# A nanobody against a RidA family protein from Pseudomonadota

Target: MSTAATAQGTLLFVAGQVPMRAGKPNGEDITTQTHAVIDMIRNILVRHGCSLSDIVKTTIWLTDARDYPAFNSAYAAHFCTDAPARSTVISQLIAPVKIEMEAIAVLPNSP

Starting nanobody, numbered sequentially along the chain: QVQLVESGGGLVQAGGSLRLSCTASGRFSGFYYTAWFRQAPGKEREFLATVSESSGSTYYMDSVKGRFTISRDKGKNTVYLQMDSLKPEDTAVYYCTAPSRSDIGVVYWGQGTQVTVSS

Predicted starting complex, target first:
């Protein structure tokens, strides 16, 4: 499922999230920061009547390629079935964190 | 291969406490993290808390922060979830998860332990 995803309906674009809390990184390492940023995205989705299972696309920016195995292991716990299409790339980030993540979801149909 | 076993679930009155355990067995080179998830009937599995193996850093979802505490006993390959001030909304099957550092892309899950909080 990760090679392509199709969807129809109203799109929700979740702006890039960074794992910050009270002006500091929320987690000392990539593992903790990955769990944190995904939970931040989930909280946004809940406010729009969605859940992580409604995501069809994610984009991830990492600052260090050596973090990829630990990042991927933390990410996988949240997307174990029907994972969204994903792009993961290396980039410098504006915030002093190890990861930034954005998502596109499709709102569930209402009766 | 790694096996995770949760224990410590049960029935408790609202306001009470339970301590869940997640014990790892088998051959592994350490975990990246241990995390707790839960699933209530008819709902999707949701993340609760995690502890990093390397840094000891923790993260909690907001609804459990201050009530739940995750901790690790390295000597027993066991991670605990102390749950205090339990509410009926906490009723769910609780799962632990931990990926081995050697098993890239593989996430291990336990079988789950039931927690029921009566009003």
């Amino acid at each position: 499922m990760s090679t392509a995803a199709t969807a129809q309906g109203t799109l929700l674009f979740v702006a890039g999230q960074v794992p910050m809390r009270a002006g500091k990184p929320n987690g000392e390492d990539i593992t903790t920061q990955t769990h944190a940023v995904i939970d931040m995205i989930r909280n946004i989705l809940v406010r729009h009547g969605c859940s992580l299972s409604d995501i069809v696309k994610t984009t991830i920016w990492l600052t260090d390629a050596r973090d990829y195995p630990a990042f991927n292991s933390a990410y996988a716990a949240h997307f174990c079935t029907d994972a969204p299409a994903r792009s993961t790339v290396i980039s410098q980030l504006i915030a002093p964190v190890k990861i930034e993540m954005e998502a596109i979801a499709v709102l569930p149909n209402s009766p | 291969q790694v096996q995770l076993v949760e224990s410590g679930g049960g029935l408790v009155q609202a306001g009470g406490s339970l301590r869940l355990s997640c014990t790892a067995s088998g051959r592994f080179s350490g975990f990246y993290y241990t995390a707790w998830f839960r699933q209530a009937p008819g709902k999707e599995r949701e993340f609760l808390a995690t502890v990093s193996e390397s840094s000891g850093s923790t993260y909690y979802m907001d609804s459990v922060k201050g009530r739940f505490t995750i901790s690790r006993d390295k000597g027993k390959n066991t991670v605990y979830l102390q749950m205090d001030s339990l509410k009926p909304e906490d009723t769910a099957v609780y799962y632990c998860t931990a990926p081995s550092r050697s098993d890239i892309g593989v996430v291990y899950w336990g079988q789950g332990t039931q927690v029921t909080v009566s009003s």

All structures and outcomes here are computed predictions, not measurements.

## CDR1 and CDR2 around target D29 and T31

Q: Binder Y33 in CDR1 packs against target T31, H35, S73 and A74 and hydrogen-bonds to the S73 backbone. Binder S52 in CDR2 hydrogen-bonds to target D29. Does Y33Q with S52R compromise predicted binding?

A: Yes, severely. The model cannot place this mutant reliably. Arginine may be too long for the serine's place, though either change could be responsible.

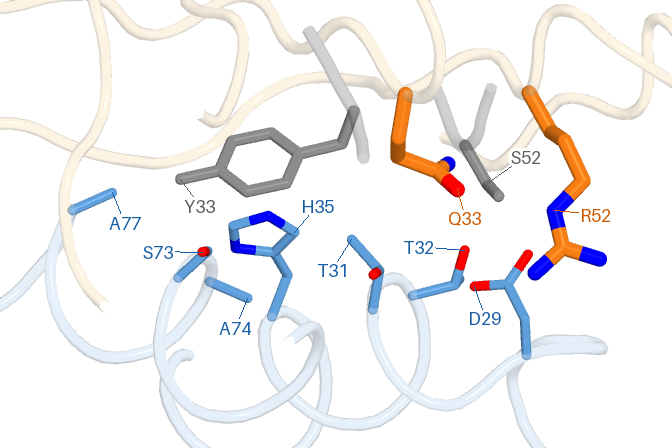
Y33Q and S52R near target D29, T31, H35 and S73, with old side chains gray, new ones orange and target residues blue. Here and below, any dashes link polar atoms that lie close in one sampled model; some don't hold up in repeat predictions, and the text doesn't count them.

Q: Y33D alone replaces the ring lying against target T31, H35, S73 and A74. Does predicted affinity rise or fall?

A: It rises, making this the best design so far. D33 touches and hydrogen-bonds to target T31. Binder Y32 leaves the target, while binder T50 and Y59 gain contact with target T32 and H35, respectively. The shorter side chain may let CDR2 settle closer.

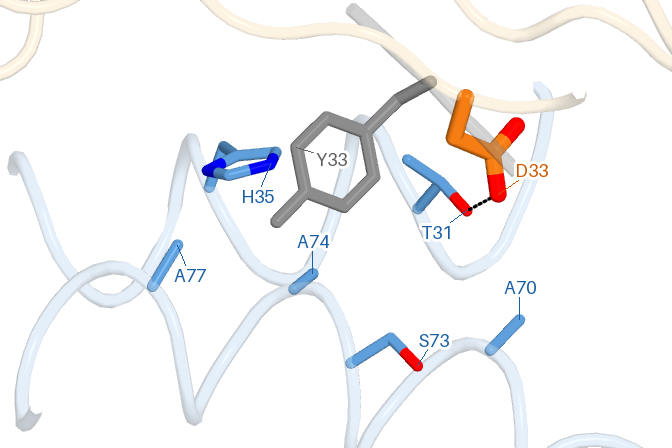
Y33D beside target T31, H35, S73 and A74.

Q: Binder S55 in CDR2 hydrogen-bonds to target D29. True or false: S55D weakens predicted binding.

A: True, and the change is dropped. The bond is lost, and the new carboxylate sits near target E28 and D29, which probably repel it.

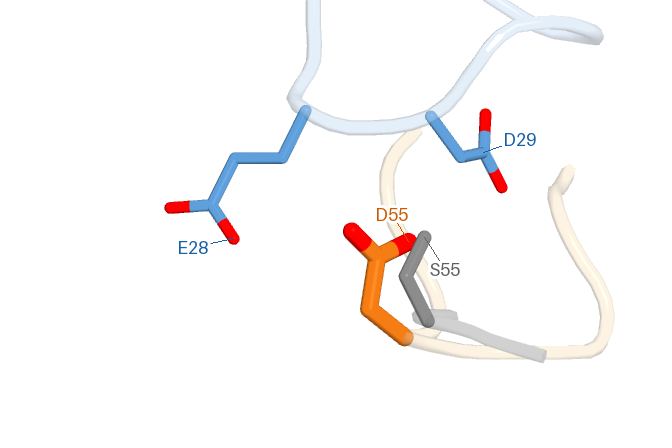
S55D beside target E28 and D29.

## The CDRs along the target's helices

Q: Binder S55 bonds to target D29, and P99 in CDR3 rests on target S73. What is the predicted outcome of S55T with P99V?

A: Greatly impaired binding. T55 and V99 keep those contacts, but binder D33 trades its bond to target T31 for one to H35, and binder W109 leaves target A77. Losing proline's rigidity might shift CDR3, although the changes cannot be separated.

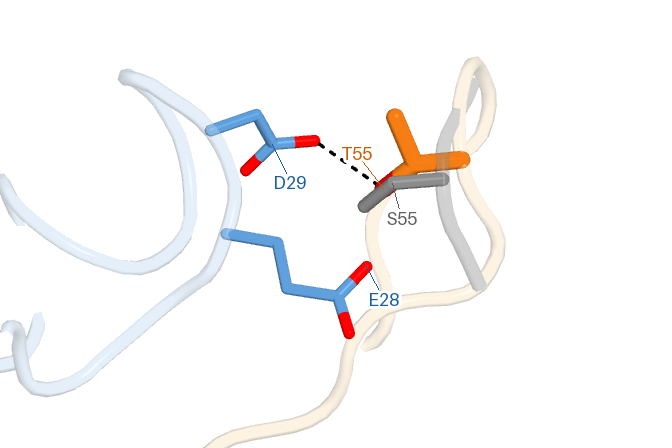
S55T beside target E28 and D29.

Q: Binder A35 in CDR1 grazes target H35, and S57 in CDR2 lies against target E28. With A35N and S57Y, is expected affinity below that of the best design so far?

A: Yes, it is lower. N35 bonds to target H35 and Y57 reaches target D29, but binder D33 loses its bond to T31, and binder F37 and T50 lose contacts. The larger side chains may displace their neighbours.

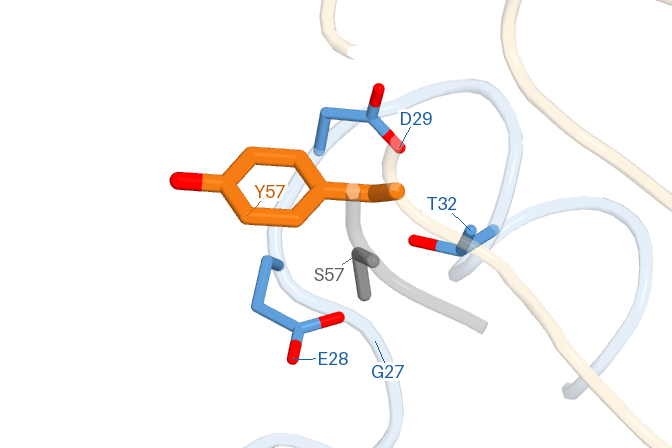
S57Y near target E28, D29 and T32.

Q: Binder T50 in CDR2 touches target T32 and H35, and V107 in CDR3 touches target A76 and A77. True or false: T50S with V107I is predicted to favor binding.

A: False; it strongly disfavors binding. S50 keeps only H35, while I107 exchanges A77 for S73. Removing a methyl group at one site and adding one at the other could each spoil a close fit.

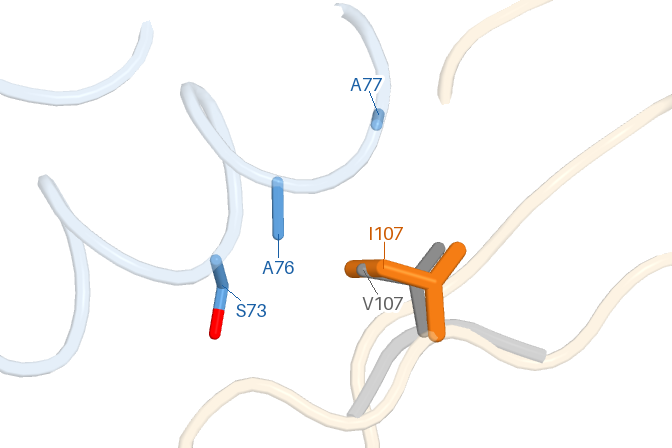
V107I beside target S73, A76 and A77.

Q: Binder D33 bonds to target T31. Y59 in CDR2 lies across target N26, T32, H35, A36 and D39, hydrogen-bonding to D39. Does D33S with Y59H compromise modelled binding?

A: Yes, badly. S33 only brushes target T31 and H35, and the new histidine retains just H35 and A36. It lacks tyrosine's reach and hydroxyl, which plausibly explains the lost D39 bond and part of the decline.

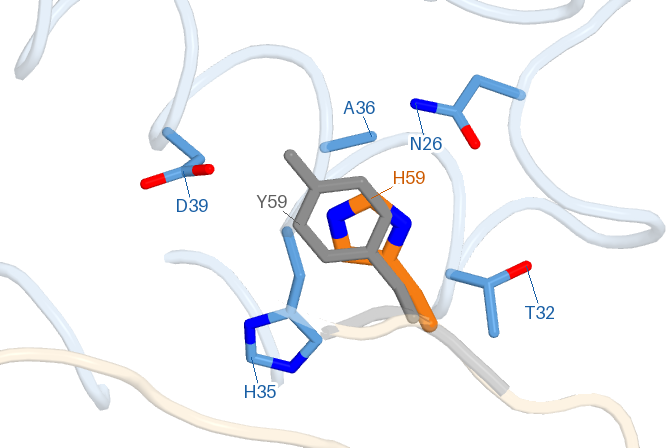
Y59H near target N26, H35, A36 and D39.

## CDR2 and CDR3 facing target D29 and N72

Q: Binder S52 bonds to target D29, while G105 in CDR3 skims target N72, S73 and A76. Does the S52K, G105N mutant gain or lose predicted affinity?

A: It loses a great deal, and no dependable complex emerges. Lysine complements D29 in charge but may not fit, and replacing glycine could strain CDR3.

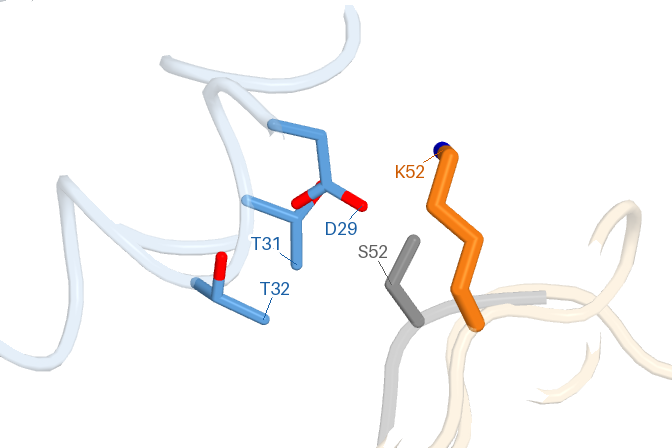
S52K near target D29, T31 and T32.

Q: Binder S52 and S55 both hydrogen-bond to target D29. True or false: S52N with S55D makes a weaker binder in the model.

A: True, much weaker, with its placement uncertain. S55D was already unfavorable alone, and the steeper fall suggests that even asparagine suits position 52 poorly.

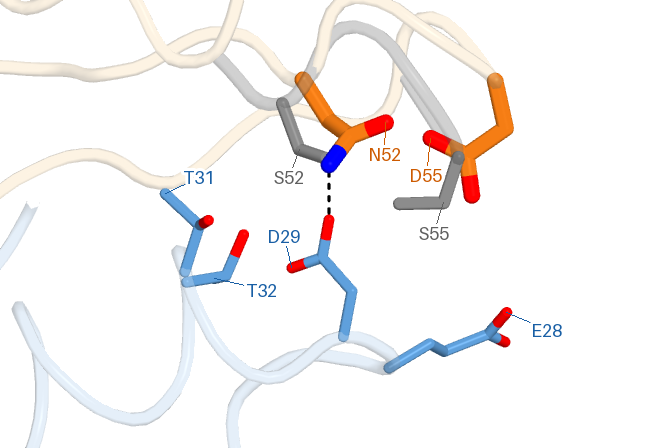
S52N and S55D near target E28, D29 and T31.

Q: Binder T50 contacts target T32 and H35, and binder S57 contacts target E28. How is binding predicted to respond to T50P with S57T?

A: It is greatly impaired, and the model finds no convincing arrangement. Proline removes a backbone hydrogen-bond donor and may distort the strand leading into the CDR2 loop, though S57T could contribute.

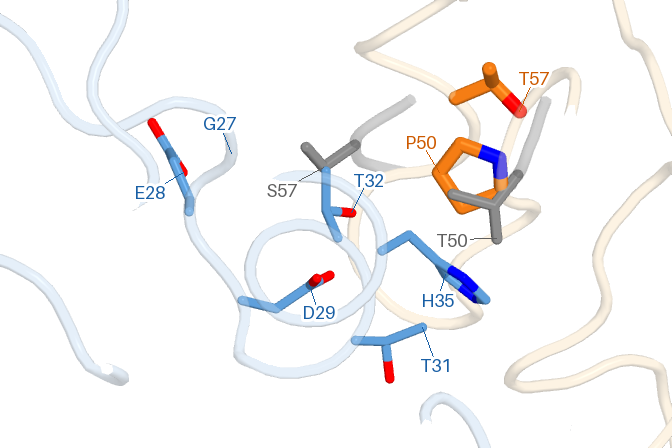
T50P and S57T near target E28, T32 and H35.

Q: Binder T50 touches target T32 and H35, and I104 in CDR3 touches target P69 and N72. With T50V and I104P, is expected affinity below that of the best design so far?

A: No, it is higher, and both changes join Y33D. V50 packs against H35, while P104 only grazes N72, so the contacts do not explain the gain. Valine keeps threonine's branched shape while being less polar, and proline may stiffen CDR3; either might help.

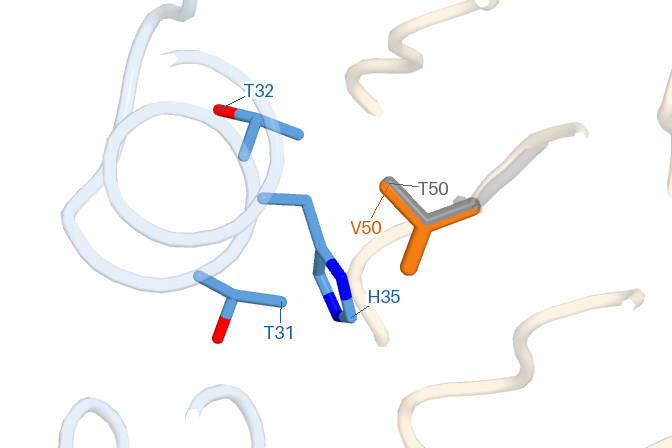
T50V beside target T31, T32 and H35.

## The CDR2 tip and its neighbours at target E28 and D29

Q: Binder S54 in CDR2 makes only glancing contact with target D29. True or false: S54D would favor predicted binding.

A: False; binding is essentially unaffected, and the change is set aside. D54 has no lasting contact with the target, which may be why its charge is tolerated here.

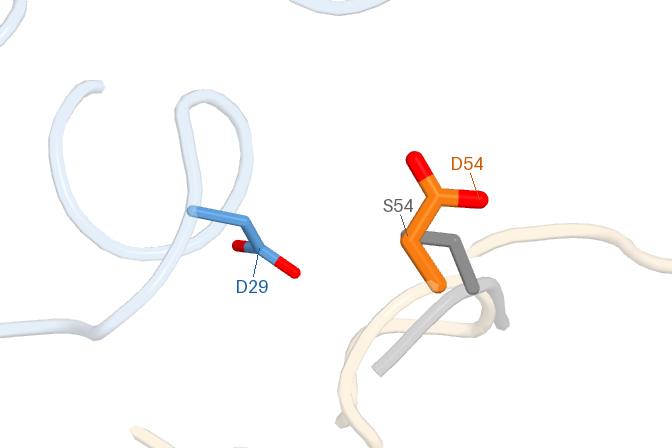
S54D near target D29.

Q: In the best design so far, binder D33 packs against target T31 and binder S55 bonds to target D29. Does D33S with S55Y compromise predicted binding?

A: No, it stays about level, and neither change is kept. S33 just brushes T31, and Y55 just brushes target E28. Unless the effects cancel, neither old contact is essential, which points toward Y59H in the earlier D33S mutant.

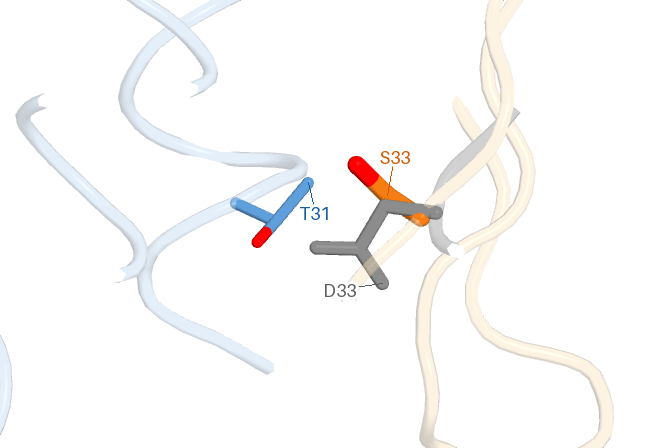
D33S beside target T31.

Q: Binder S54 grazes target D29, and binder S55 bonds to it. Does S54D with S55K gain or lose modelled affinity?

A: It gains, and both changes carry forward. K55 lies loosely by target E28 and D29, and binder S57 gains a bond to the E28 backbone and contact with target T32. D54 sits near the like-charged D29. Since S54D alone made little difference, lysine's attraction to this acidic loop is a likely contributor, although no salt bridge appears.

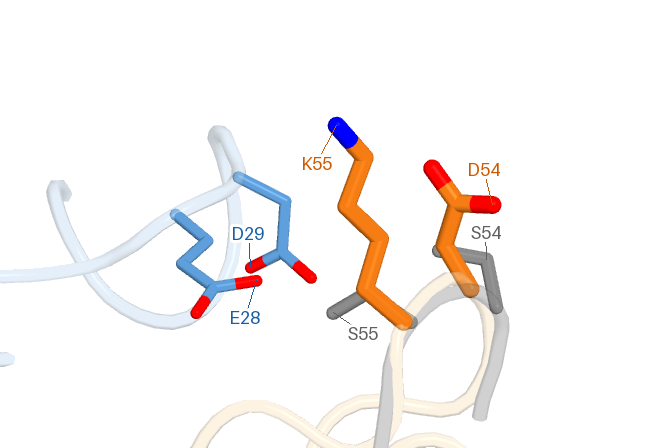
S54D and S55K beside target E28 and D29.

Q: Binder S52 now bonds to target D29 and touches T31, while binder K55 skims target E28 and D29. True or false: S52Y with K55S weakens predicted binding.

A: True, drastically, and no reliable complex forms in the model. Serine at 55 was tolerated earlier, so the bulky ring at 52 is the likelier cause.

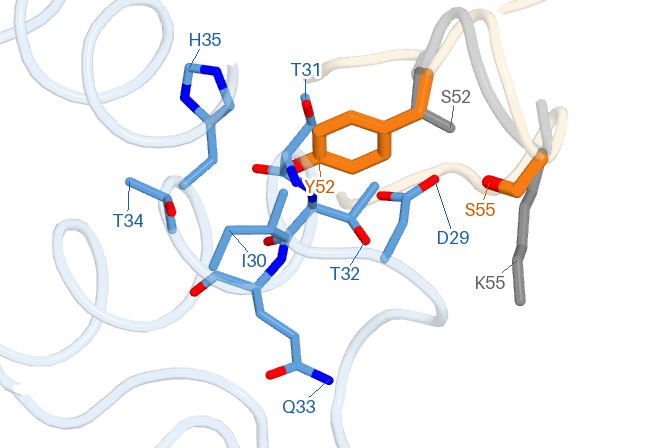
S52Y and K55S laid onto the earlier design's pose, near target D29, T31 and T32.

Q: Binder D33 bonds to target T31. Binder S57 packs against target E28 and T32, bonding to T32 and the E28 backbone. What is the predicted outcome of D33A with S57Q?

A: Greatly impaired binding. A33 hardly reaches T31, and Q57 touches E28 and D29 without the serine's bonds. Binder V50 and S52 also lose contact with target T32 and T31, respectively, suggesting that CDR2 is pushed out of place.

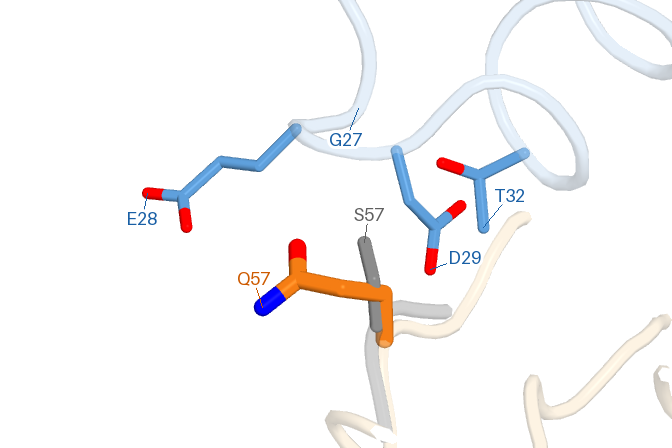
S57Q near target E28, D29 and T32.

Q: Binder D33 bonds to target T31, and binder S52 bonds to target D29 and touches T31. With D33K and S52N, is expected affinity below that of the best design so far?

A: Yes, far below, with no trustworthy placement. Both side chains grow and may crowd the area around T31, but their effects cannot be separated.

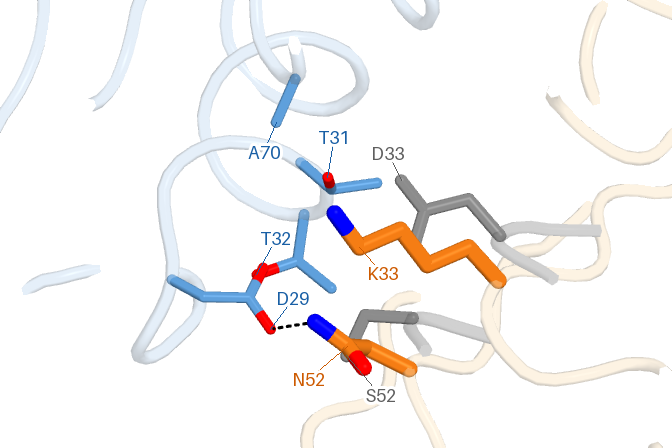
D33K and S52N near target D29, T31 and T32.

## What this target wants from a binder

The best design overall carries Y33D, T50V, S54D, S55K and I104P. It has a confidently modelled interface and is predicted to bind far better than the start.

Final sequence: QVQLVESGGGLVQAGGSLRLSCTASGRFSGFYDTAWFRQAPGKEREFLAVVSEDKGSTYYMDSVKGRFTISRDKGKNTVYLQMDSLKPEDTAVYYCTAPSRSDPGVVYWGQGTQVTVSS

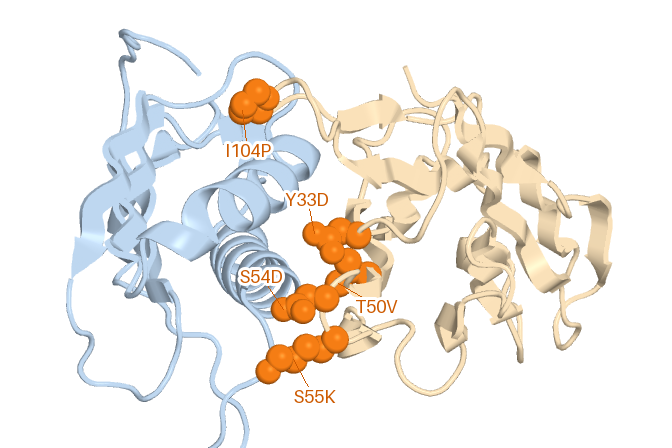
The final complex, with the target pale blue, the binder pale orange and side chains that differ from the start as orange spheres.

The predictions favor short polar side chains against target E28, D29, T31 and T32: aspartate at binder position 33, where serine may also serve, and serines at 52 and 57. Every mutant replacing S52 or S57 fares worse, though each carries a second change. Near target H35, they favor a compact branched residue at 50, and tyrosine at 59 reaching target D39. Beside the acidic loop, lysine at 55 is favored together with aspartate at 54.

The binder's framework supplies further contacts, untested by any change: F37, F47 and W109 pack around target H35, A77, H78 and C80, and E44 bonds to target S51 and S53. In CDR3, P99 and V107 rest on the helix bearing target S73, while position 104 accepts proline and seems to need little contact.

The predictions argue against negative charge at 55 and, less directly, against extra bulk at 52 or 57, serine or proline at 50, and shortening Y59.